# Filling a Greasy Groove with a Polar Rim: A Minibinder for a CBS Domain

The chemical problem is a mixed surface. The site on this CBS domain-containing protein, from the bacterial phylum Myxococcota, sets nonpolar side chains beside charged and polar ones, with loop backbone exposed between them. A binder must cover the greasy part, satisfy the polar part, and avoid burying a charge where nothing answers it.

The target sequence is: MSESSDTIAEIMSVDLVTVTEEQRLSHVRQLMSEHKIHHVPVVRDGACIGLISSTDLMRVNWGDLYSQTEAVTDALLDTVSIRDAMQEDLRVIHRDTSVVEAARLFADGMYHSLPVVDDDDRLVGMLTTTDLLRYLLRFAPGA

The binder is an 86-residue minibinder, and the first reference is: MTERERERARRRAERRFARLTPRQRARAGERALRDFGIAPADLAEPPKLAVLLVGPDRPIVVVHLRTKDGKLYLARYSLANVEAER

The two are predicted to dock like this:
Amino acid sequence: MSESSDTIAEIMSVDLVTVTEEQRLSHVRQLMSEHKIHHVPVVRDGACIGLISSTDLMRVNWGDLYSQTEAVTDALLDTVSIRDAMQEDLRVIHRDTSVVEAARLFADGMYHSLPVVDDDDRLVGMLTTTDLLRYLLRFAPGA
Amino acid sequence: MTERERERARRRAERRFARLTPRQRARAGERALRDFGIAPADLAEPPKLAVLLVGPDRPIVVVHLRTKDGKLYLARYSLANVEAER
């Protein structure tokens, strides 16, 4: 069984939701809600230059402003640029990385998702812990 | 709210913010550090404060924390609550 030769390109998420630096941070919140995702890559010229997580949104919108509507929340988020909110210190993973090797990177719990790039450093997908779990279930007895 | 009314509200908020004592400013910074669980030693620079008007007449204090690893944390508190700190 050569499942150890399977690459993450075969299991990764490819229907990507991305943003650019020029877009609004509230748009990121809306995309996360609409698509039920927790990470949105920031792209420039096809390259992933940053990542915004739901935790990053919490980091830049904390406080005692109770009874906020989505409109007020979005107005406050839009006082912060995507560039200032995003995580720039990225780990990326190459599309040809084996599933087993990728699983080792995730095993320490340091990562829940990683951007996937090709040989030109272009963003081609996202790999999540869920993707890895689904892969493992393909081989589970009783599946 | 007209542009004229918004400008007057902004100036009122700025005057209230300018009158915050060093103790009130320090308390706001300390609160933000506590709320995020950040040690003062992990900051790249001292907390920075600004005032912003939200909606027709809701002034807030924004506390900027930048950590040595480059992350930005923003806490937003009502100006009235910051004024009430001793």
């Amino acid at each position: 069984m050569s499942e150890s030769s399977d690459t993450i390109a075969e299991i990764m998420s490819v229907d990507l939701v991305t943003v650019t630096e020029e877009q609004r941070l509230s748009h990121v919140r809306q995309l996360m809600s609409e698509h039920k995702i927790h990470h949105v890559p920031v792209v420039r010229d096809g390259a992933c230059i940053g990542l915004i997580s739901s935790t990053d949104l919490m980091r830049v919108n904390w406080g005692d402003l109770y009874s906020q509507t989505e409109a007020v929340t979005d107005a406050l988020l839009d006082t912060v640029s995507i560039r200032d909110a995003m995580q720039e210190d990225l780990r990326v993973i190459h599309r040809d990385t084996s599933v087993v090797e990728a699983a080792r990177l995730f095993a320490d719990g340091m990562y829940h998702s990683l951007p996937v790039v090709d040989d030109d450093d272009r963003l081609v997908g996202m790999l999540t812990t869920t993707d890895l779990l689904r892969y493992l279930l393909r081989f589970a007895p009783g599946a | 709210m007209t542009e004229r009314e918004r400008e007057r509200a902004r100036r009122r908020a700025e005057r209230r913010f300018a009158r915050l004592t060093p103790r009130q400013r320090a308390r706001a910074g300390e609160r933000a550090l506590r709320d995020f669980g950040i040690a003062p030693a992990d900051l790249a620079e001292p907390p920075k404060l600004a005032v912003l008007l939200v909606g027709p007449d809701r002034p807030i204090v924004v506390v900027h924390l930048r950590t040595k690893d480059g992350k930005l944390y923003l806490a937003r508190y009502s100006l009235a609550n910051v004024e009430a700190e001793r």

On the target, Leu65, Leu76, Leu77 and Val80 supply nonpolar surface, while Arg59, Asp64 and Asp84 supply charge. The binder meets them mainly with helix 2 and strand 3. Both chains are numbered from one, so each residue below is assigned to its chain. The structures are computed models, and whether each swap helps, hurts or leaves binding unchanged is likewise a computed judgment, not a measurement.

Each candidate carries one swap and is compared with the reference, the best design so far.

## Leu74→Trp

Leu74 sits in the binder's strand 3. Its backbone pairs with the backbones of the target's Arg59 and Trp62, and its side chain rests on the target's Val60. The swap replaces a mid-sized nonpolar side chain with a large aromatic one.

The predicted effect is negative, and the reference keeps Leu74. The model finds no reliable placement for this candidate, so its contacts cannot be read. The added bulk may be hard to accommodate in this setting.

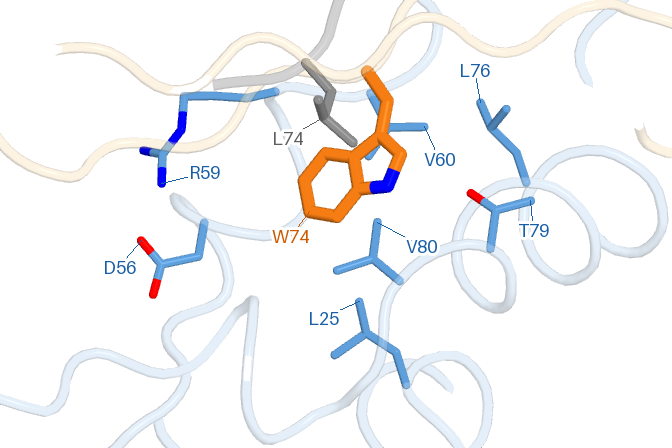
Leu74→Trp, with the old side chain in gray, the new one in orange, and the target's Leu25, Asp56, Arg59, Val60, Leu76, Thr79 and Val80 in blue. Dashes in these pictures mark polar contacts in a single prediction; the text goes by what most predictions agree on, which may be fewer bonds.

## Tyr73→Glu

Tyr73, the binder's neighboring strand 3 residue, lies against the target's Arg59. Glutamate removes the aromatic ring and brings a negative charge toward that positive residue.

For this candidate the predicted effect is negative, so Tyr73 stays. Again there is no dependable pose to interpret. Opposite charges ought to attract, so the loss of the tyrosine's broad aromatic surface is the likelier cost.

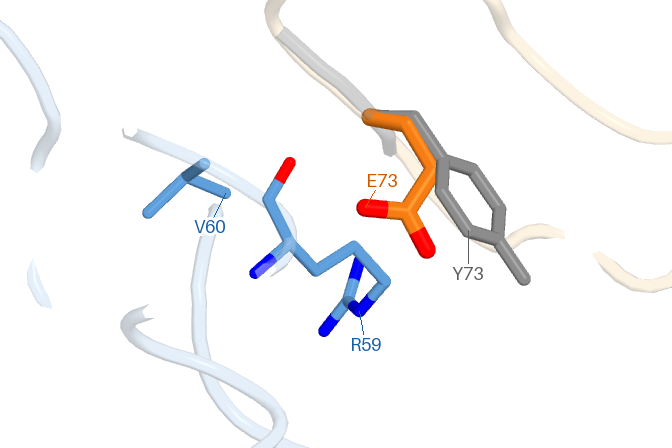
Tyr73→Glu, laid onto the earlier design's pose, beside the target's Arg59 and Val60.

## Arg76→Lys

The binder's Arg76, also in strand 3, is richly connected. Its side chain hydrogen-bonds to the target's Asn61 and Thr79 and to the backbones of Val60 and Leu76, and it also lies along Leu76. Its own backbone pairs with those of the target's Trp62 and Asp64. Lysine keeps the positive charge but has a simpler end group.

The predicted effect is neutral, and the reference is unchanged. Lys76 keeps the hydrogen bond to Asn61, the backbone pairing and the contact with Leu76, but loses the other side-chain hydrogen bonds. Those lost bonds may therefore contribute little overall.

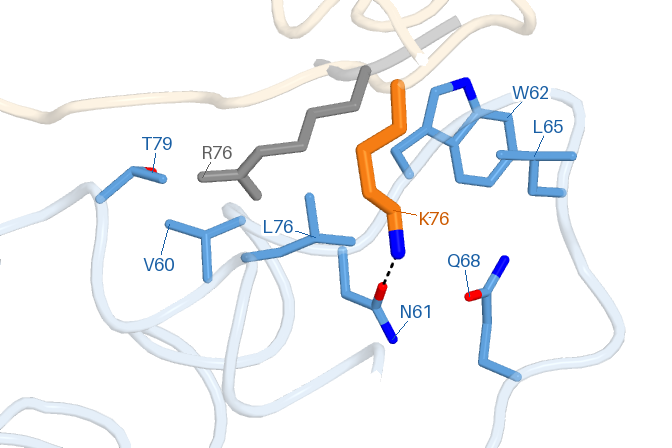
Arg76→Lys, near the target's Val60, Asn61, Trp62, Leu65, Gln68, Leu76 and Thr79.

## Phe36→Gln

Phe36 projects from the binder's helix 2 onto the target's Arg59 and Trp62. Glutamine is polar and has no ring.

This swap has a negative predicted effect, and Phe36 remains in the reference. The model gives no trustworthy arrangement for Gln36. A plausible reason is the loss of aromatic, nonpolar surface facing Trp62.

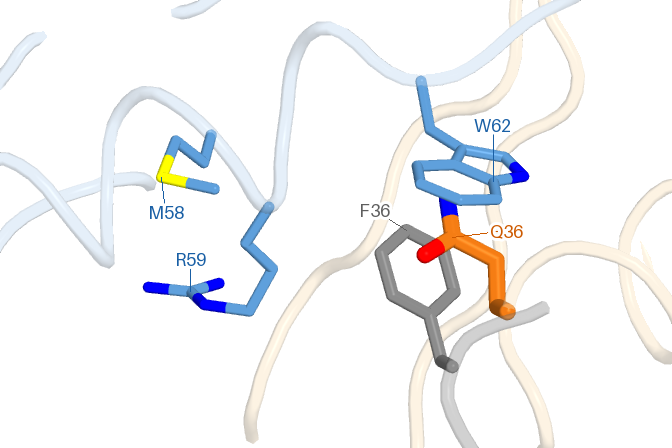
Phe36→Gln, with the target's Met58, Arg59 and Trp62.

## Arg31→Lys

Arg31, in the binder's helix 2, forms a salt bridge with the target's Asp64. Lysine preserves the charge and changes the group that carries it.

The predicted effect is neutral; Arg31 is retained. Lys31 makes no lasting contact with the target in the model, and the binder's Phe36 also loses its contact with Arg59. The retained positive charge near Asp64 may help to explain why these losses cost so little.

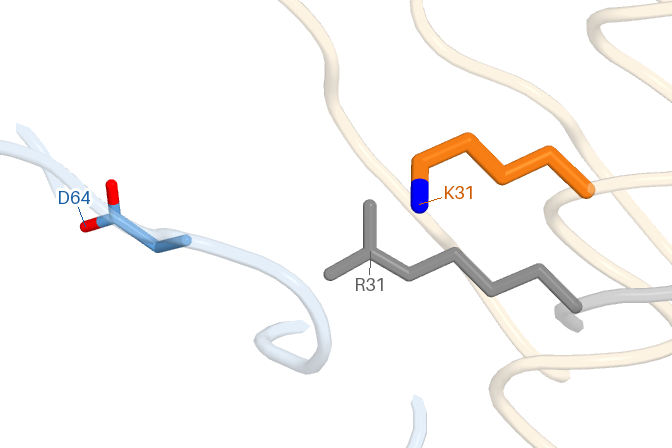
Arg31→Lys, facing the target's Asp64.

## Phe36→Ser

Here the binder's Phe36, still resting on the target's Arg59 and Trp62, gives way to serine, which is both polar and much smaller.

The predicted effect is negative, and the reference stands. No confident contacts can be assigned to Ser36. As with glutamine at this position, the missing aromatic surface is a reasonable suspect.

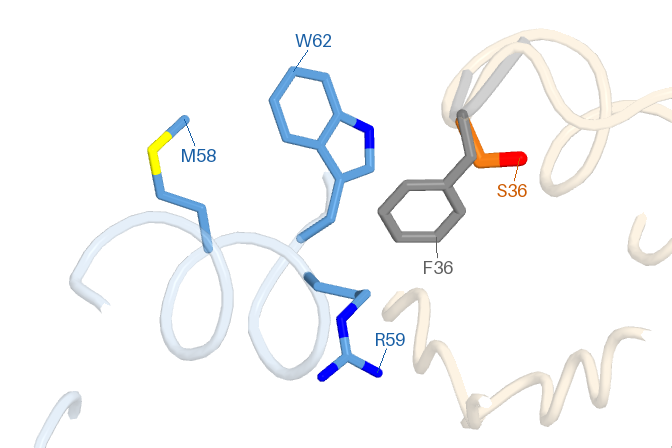
Phe36→Ser, laid onto the earlier design's pose, with the target's Met58, Arg59 and Trp62.

## Val54→Pro

Val54, in the binder's strand 1, only grazes the target's Val72 and Leu76. Proline is also nonpolar, but its ring restrains the backbone.

The predicted effect is neutral, so Val54 is kept. Pro54 settles more firmly against Val72. Elsewhere, the binder's Val62 gains Leu76 and its Leu72 gains Val80, while Asp35 loses its hydrogen bond to Trp62, Phe36 loses Arg59, and Arg76 loses its hydrogen bond to the backbone of Val60. These gains and losses may roughly cancel.

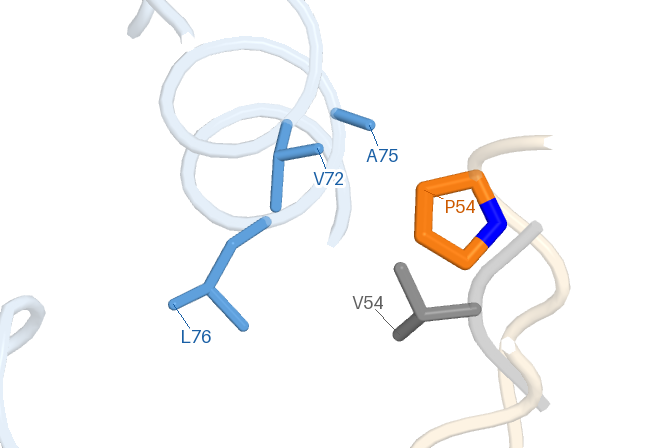
Val54→Pro, with the target's Val72, Ala75 and Leu76.

## Leu72→Tyr

The binder's Leu72, in strand 3, hydrogen-bonds through its backbone to the target's Arg59, while its side chain touches Asp84. Tyrosine adds a ring and a hydroxyl group.

For Tyr72 the predicted effect is negative, and the reference does not change. The modelled pose is too uncertain to show what Tyr72 touches. Its greater size is one possible difficulty.

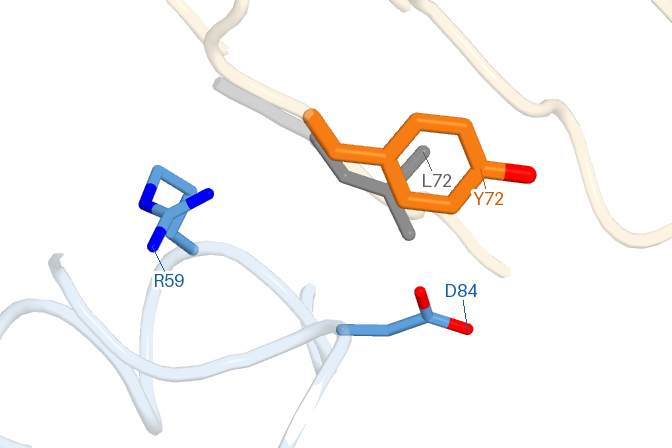
Leu72→Tyr, laid onto the earlier design's pose, with the target's Arg59 and Asp84.

## Arg76→Ala

This swap returns to the binder's Arg76 and its network: side-chain hydrogen bonds to the target's Asn61 and Thr79 and to the backbones of Val60 and Leu76, contact with Leu76, and backbone pairing with Trp62 and Asp64. Alanine removes nearly all of the side chain, along with its charge.

The predicted effect is positive, and Ala76 enters the reference. Its backbone now pairs with Asn61, and its small side chain touches Leu65 and Leu76. In helix 2, Asp35 trades its contacts with Trp62 for a backbone hydrogen bond to Asn61, and Phe36 leaves Trp62 for Val60 and Asn61. A small nonpolar residue may suit the leucines here better than a long charged one.

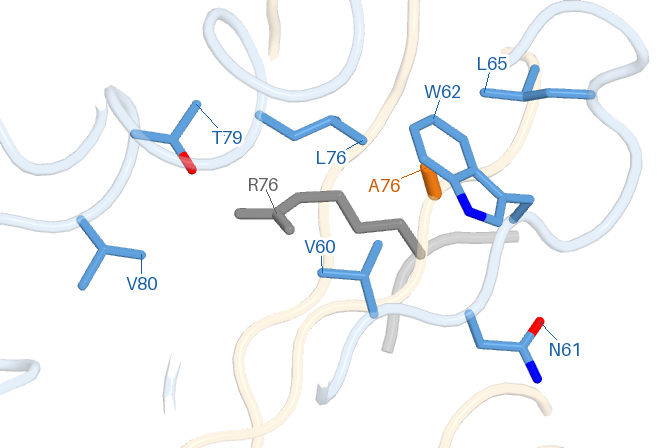
Arg76→Ala, with the target's Val60, Asn61, Trp62, Leu65, Leu76, Thr79 and Val80.

## Tyr73→Glu, with Ala76

The glutamate swap is now made in the new reference, where the binder's Tyr73 still lies against the target's Arg59.

Once more the predicted effect is negative, and Tyr73 stays. This time the contacts are visible: Glu73 reaches Arg59 and forms a salt bridge with it, while the binder's Phe36 loses its own contact with Arg59. The new charge pair apparently does not repay the loss of aromatic surface.

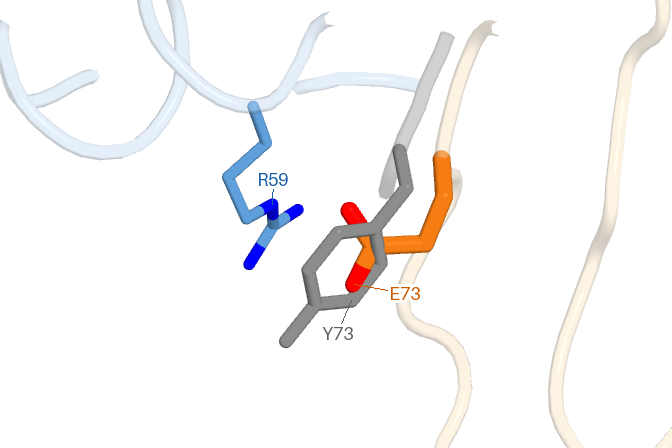
Tyr73→Glu in the Ala76 background, with the target's Arg59.

## Asp35→Asn

In the current reference, the binder's Asp35 uses its backbone to hydrogen-bond to the target's Asn61. Asparagine is nearly the same size but carries no charge.

The predicted effect is neutral, and Asp35 is retained. Asn35 touches Asn61 without the hydrogen bond, and the binder's His64 loses its contact with Val80. Since the aspartate's side chain was not making that bond, its charge may matter little here.

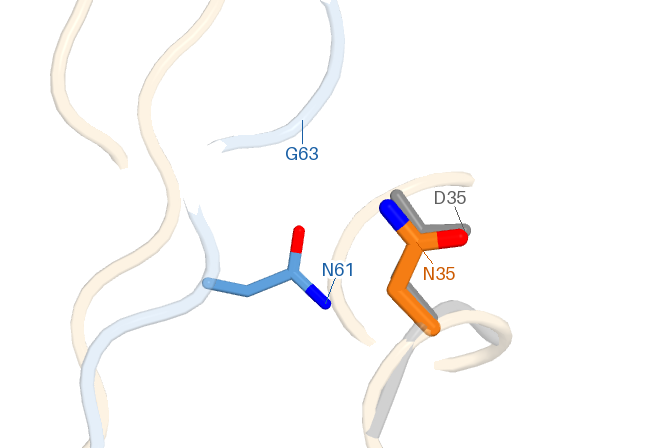
Asp35→Asn, with the target's Asn61 and Gly63.

## Leu74→Trp, with Ala76

The tryptophan swap is now tried beside Ala76 rather than Arg76. In this reference, the binder's Leu74 pairs through its backbone with the target's Arg59 and Asn61, and its side chain rests on Val60, Leu77 and Val80.

The predicted effect is strongly positive, and Trp74 joins the reference. It keeps the backbone pairing, spreads over Leu25, Val60, Leu76, Leu77 and Val80, and hydrogen-bonds through its side chain to the backbone of Leu76. The binder's Leu72 gains a backbone hydrogen bond to Arg59, while Ala76 gives up Leu65. The large ring probably covers nonpolar surface that leucine leaves open, and the smaller neighbor at position 76 may make room for it.

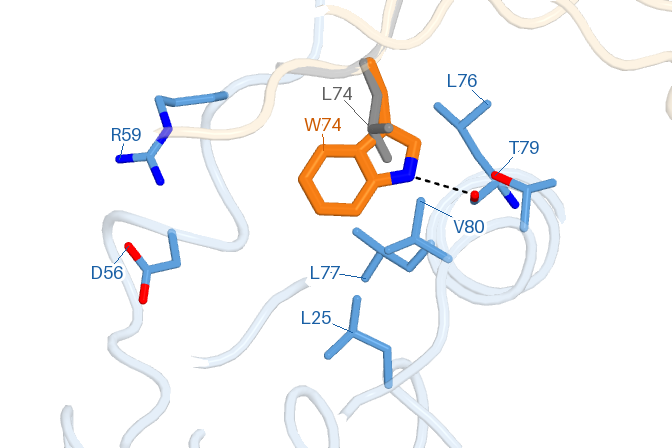
Leu74→Trp in the Ala76 background, with the target's Leu25, Asp56, Arg59, Leu76, Leu77, Thr79 and Val80.

## Leu52→Asp

Leu52, in the binder's strand 1, rests on the target's Ala75. Aspartate replaces a nonpolar side chain with a shorter, negatively charged one.

The predicted effect is strongly negative, and Leu52 remains. Asp52 touches Thr79 instead of Ala75. The binder's Val62 gains Thr79 and its Ala76 gains Leu65, while Asp35 loses contact with Asn61. A charge is probably a poor replacement for nonpolar surface at this spot.

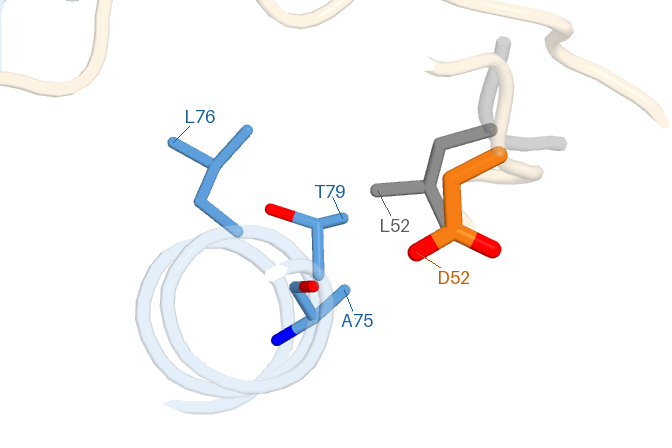
Leu52→Asp, with the target's Ala75, Leu76 and Thr79.

## Ile60→Tyr

The binder's Ile60, in strand 2, sits against the target's Leu65. Tyrosine is larger, aromatic and partly polar.

The predicted effect is negative, so Ile60 stays. Tyr60 keeps Leu65 and adds Asp64. The binder's Ala76 gains backbone pairing with Asp64 and contact with Leu65 but loses Leu76; Ser78 gains contact with Asp64, and Asn81 loses it. The contacts do not explain this result.

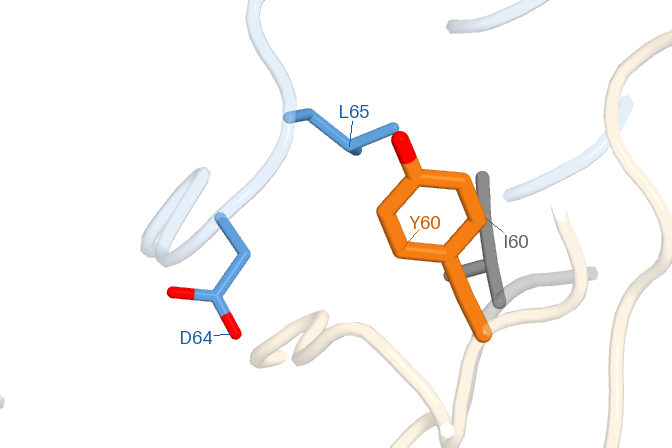
Ile60→Tyr, with the target's Asp64 and Leu65.

## Leu72→Ile

In the current reference, the binder's Leu72 makes a backbone hydrogen bond to the target's Arg59 and touches Val80 and Ala85. Isoleucine has the same size and greasiness but branches closer to the backbone.

The predicted effect is positive, and Ile72 is carried forward. Ile72 itself keeps only Val80. Meanwhile, the binder's Trp74 gains a side-chain hydrogen bond to Thr79, and Tyr77 loses contact with Asp64. The new bond from Trp74 may contribute, but the contacts give no full explanation.

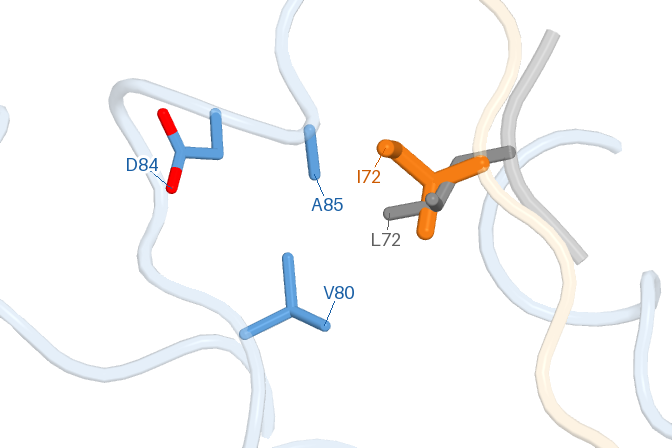
Leu72→Ile, with the target's Val80, Asp84 and Ala85.

## Ala41→Glu

Ala41 lies in a binder loop and has no lasting contact with the target. Glutamate is longer and negatively charged.

The predicted effect is neutral, and Ala41 is kept. Glu41 finds no lasting target contact either, which is consistent with a position outside the interface.

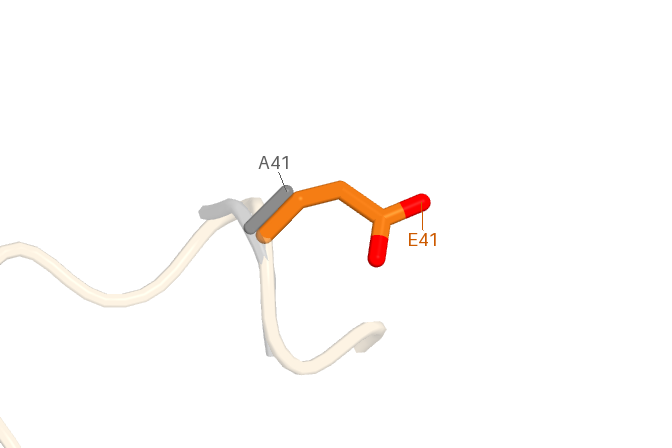
Ala41→Glu, in a binder loop with no target residue close enough to be drawn.

## Phe36→Gln, with Ile72, Trp74 and Ala76

The binder's Phe36 now rests on the target's Arg59, Val60 and Asn61. Glutamine again exchanges the ring for a polar chain.

In this setting the predicted effect is neutral, and the reference retains Phe36. Gln36 hydrogen-bonds to the backbone of Arg59 and touches Asn61. The binder's Tyr77 gains Asp64, while Asp35 loses Asn61. The new hydrogen bond may offset the lost nonpolar contact.

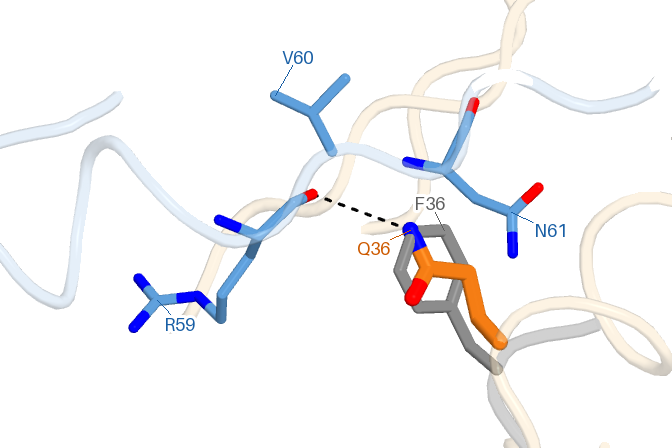
Phe36→Gln in the later background, with the target's Arg59, Val60 and Asn61.

## The final design

The best design carries Arg76→Ala, Leu74→Trp and Leu72→Ile. Its predicted improvement over the starting design is large, and its modelled interface is confident.

The final binder sequence is: MTERERERARRRAERRFARLTPRQRARAGERALRDFGIAPADLAEPPKLAVLLVGPDRPIVVVHLRTKDGKIYWAAYSLANVEAER

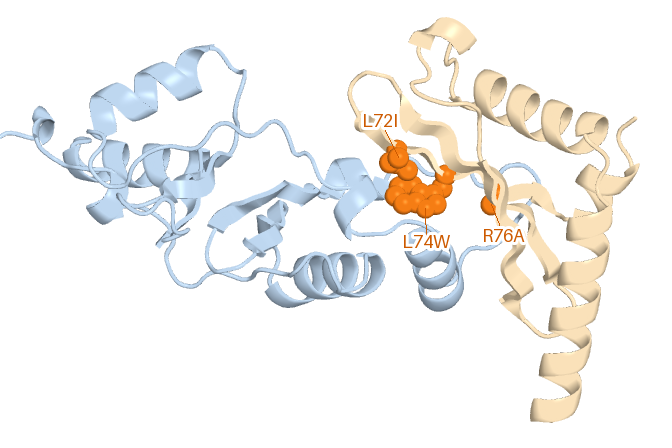
The whole final complex, with the target in pale blue, the binder in pale orange, and the swapped side chains Ile72, Trp74 and Ala76 as orange spheres.

## What this target wants from a binder

The predictions favor a strand 3 that fills the nonpolar groove. Position 74 carries the largest gain: it wants a broad aromatic side chain over the target's Leu25, Val60, Leu76, Leu77 and Val80. That preference depends on context, since tryptophan is predicted to hurt beside Arg76 and to help beside Ala76. Position 76 favors a small nonpolar residue, while lysine there merely matches arginine. Position 72 favors isoleucine over leucine, whereas tyrosine fares worse than leucine in the starting background.

Position 73 should stay aromatic against the target's Arg59; glutamate is predicted to hurt in both backgrounds, even when it forms a salt bridge. Position 52 needs a nonpolar side chain, and a negative charge there is the most clearly disfavored choice. Position 60 favors isoleucine over tyrosine, for reasons the contacts leave open.

Helix 2 is more forgiving. Position 31 accepts either positively charged residue near the target's Asp64, and position 35 tolerates the loss of its charge. Phenylalanine is the safer choice at position 36: glutamine is costly in the starting design but neutral in the later one, and the three intervening swaps cannot be separated as the cause. Position 54 accepts valine or proline, and position 41 appears to lie outside the interface.

The broader lesson is to match nonpolar surface with nonpolar surface, and to retest a failed large side chain once its neighbor has become smaller. A new polar contact should not be assumed to repay the loss of a well-placed ring.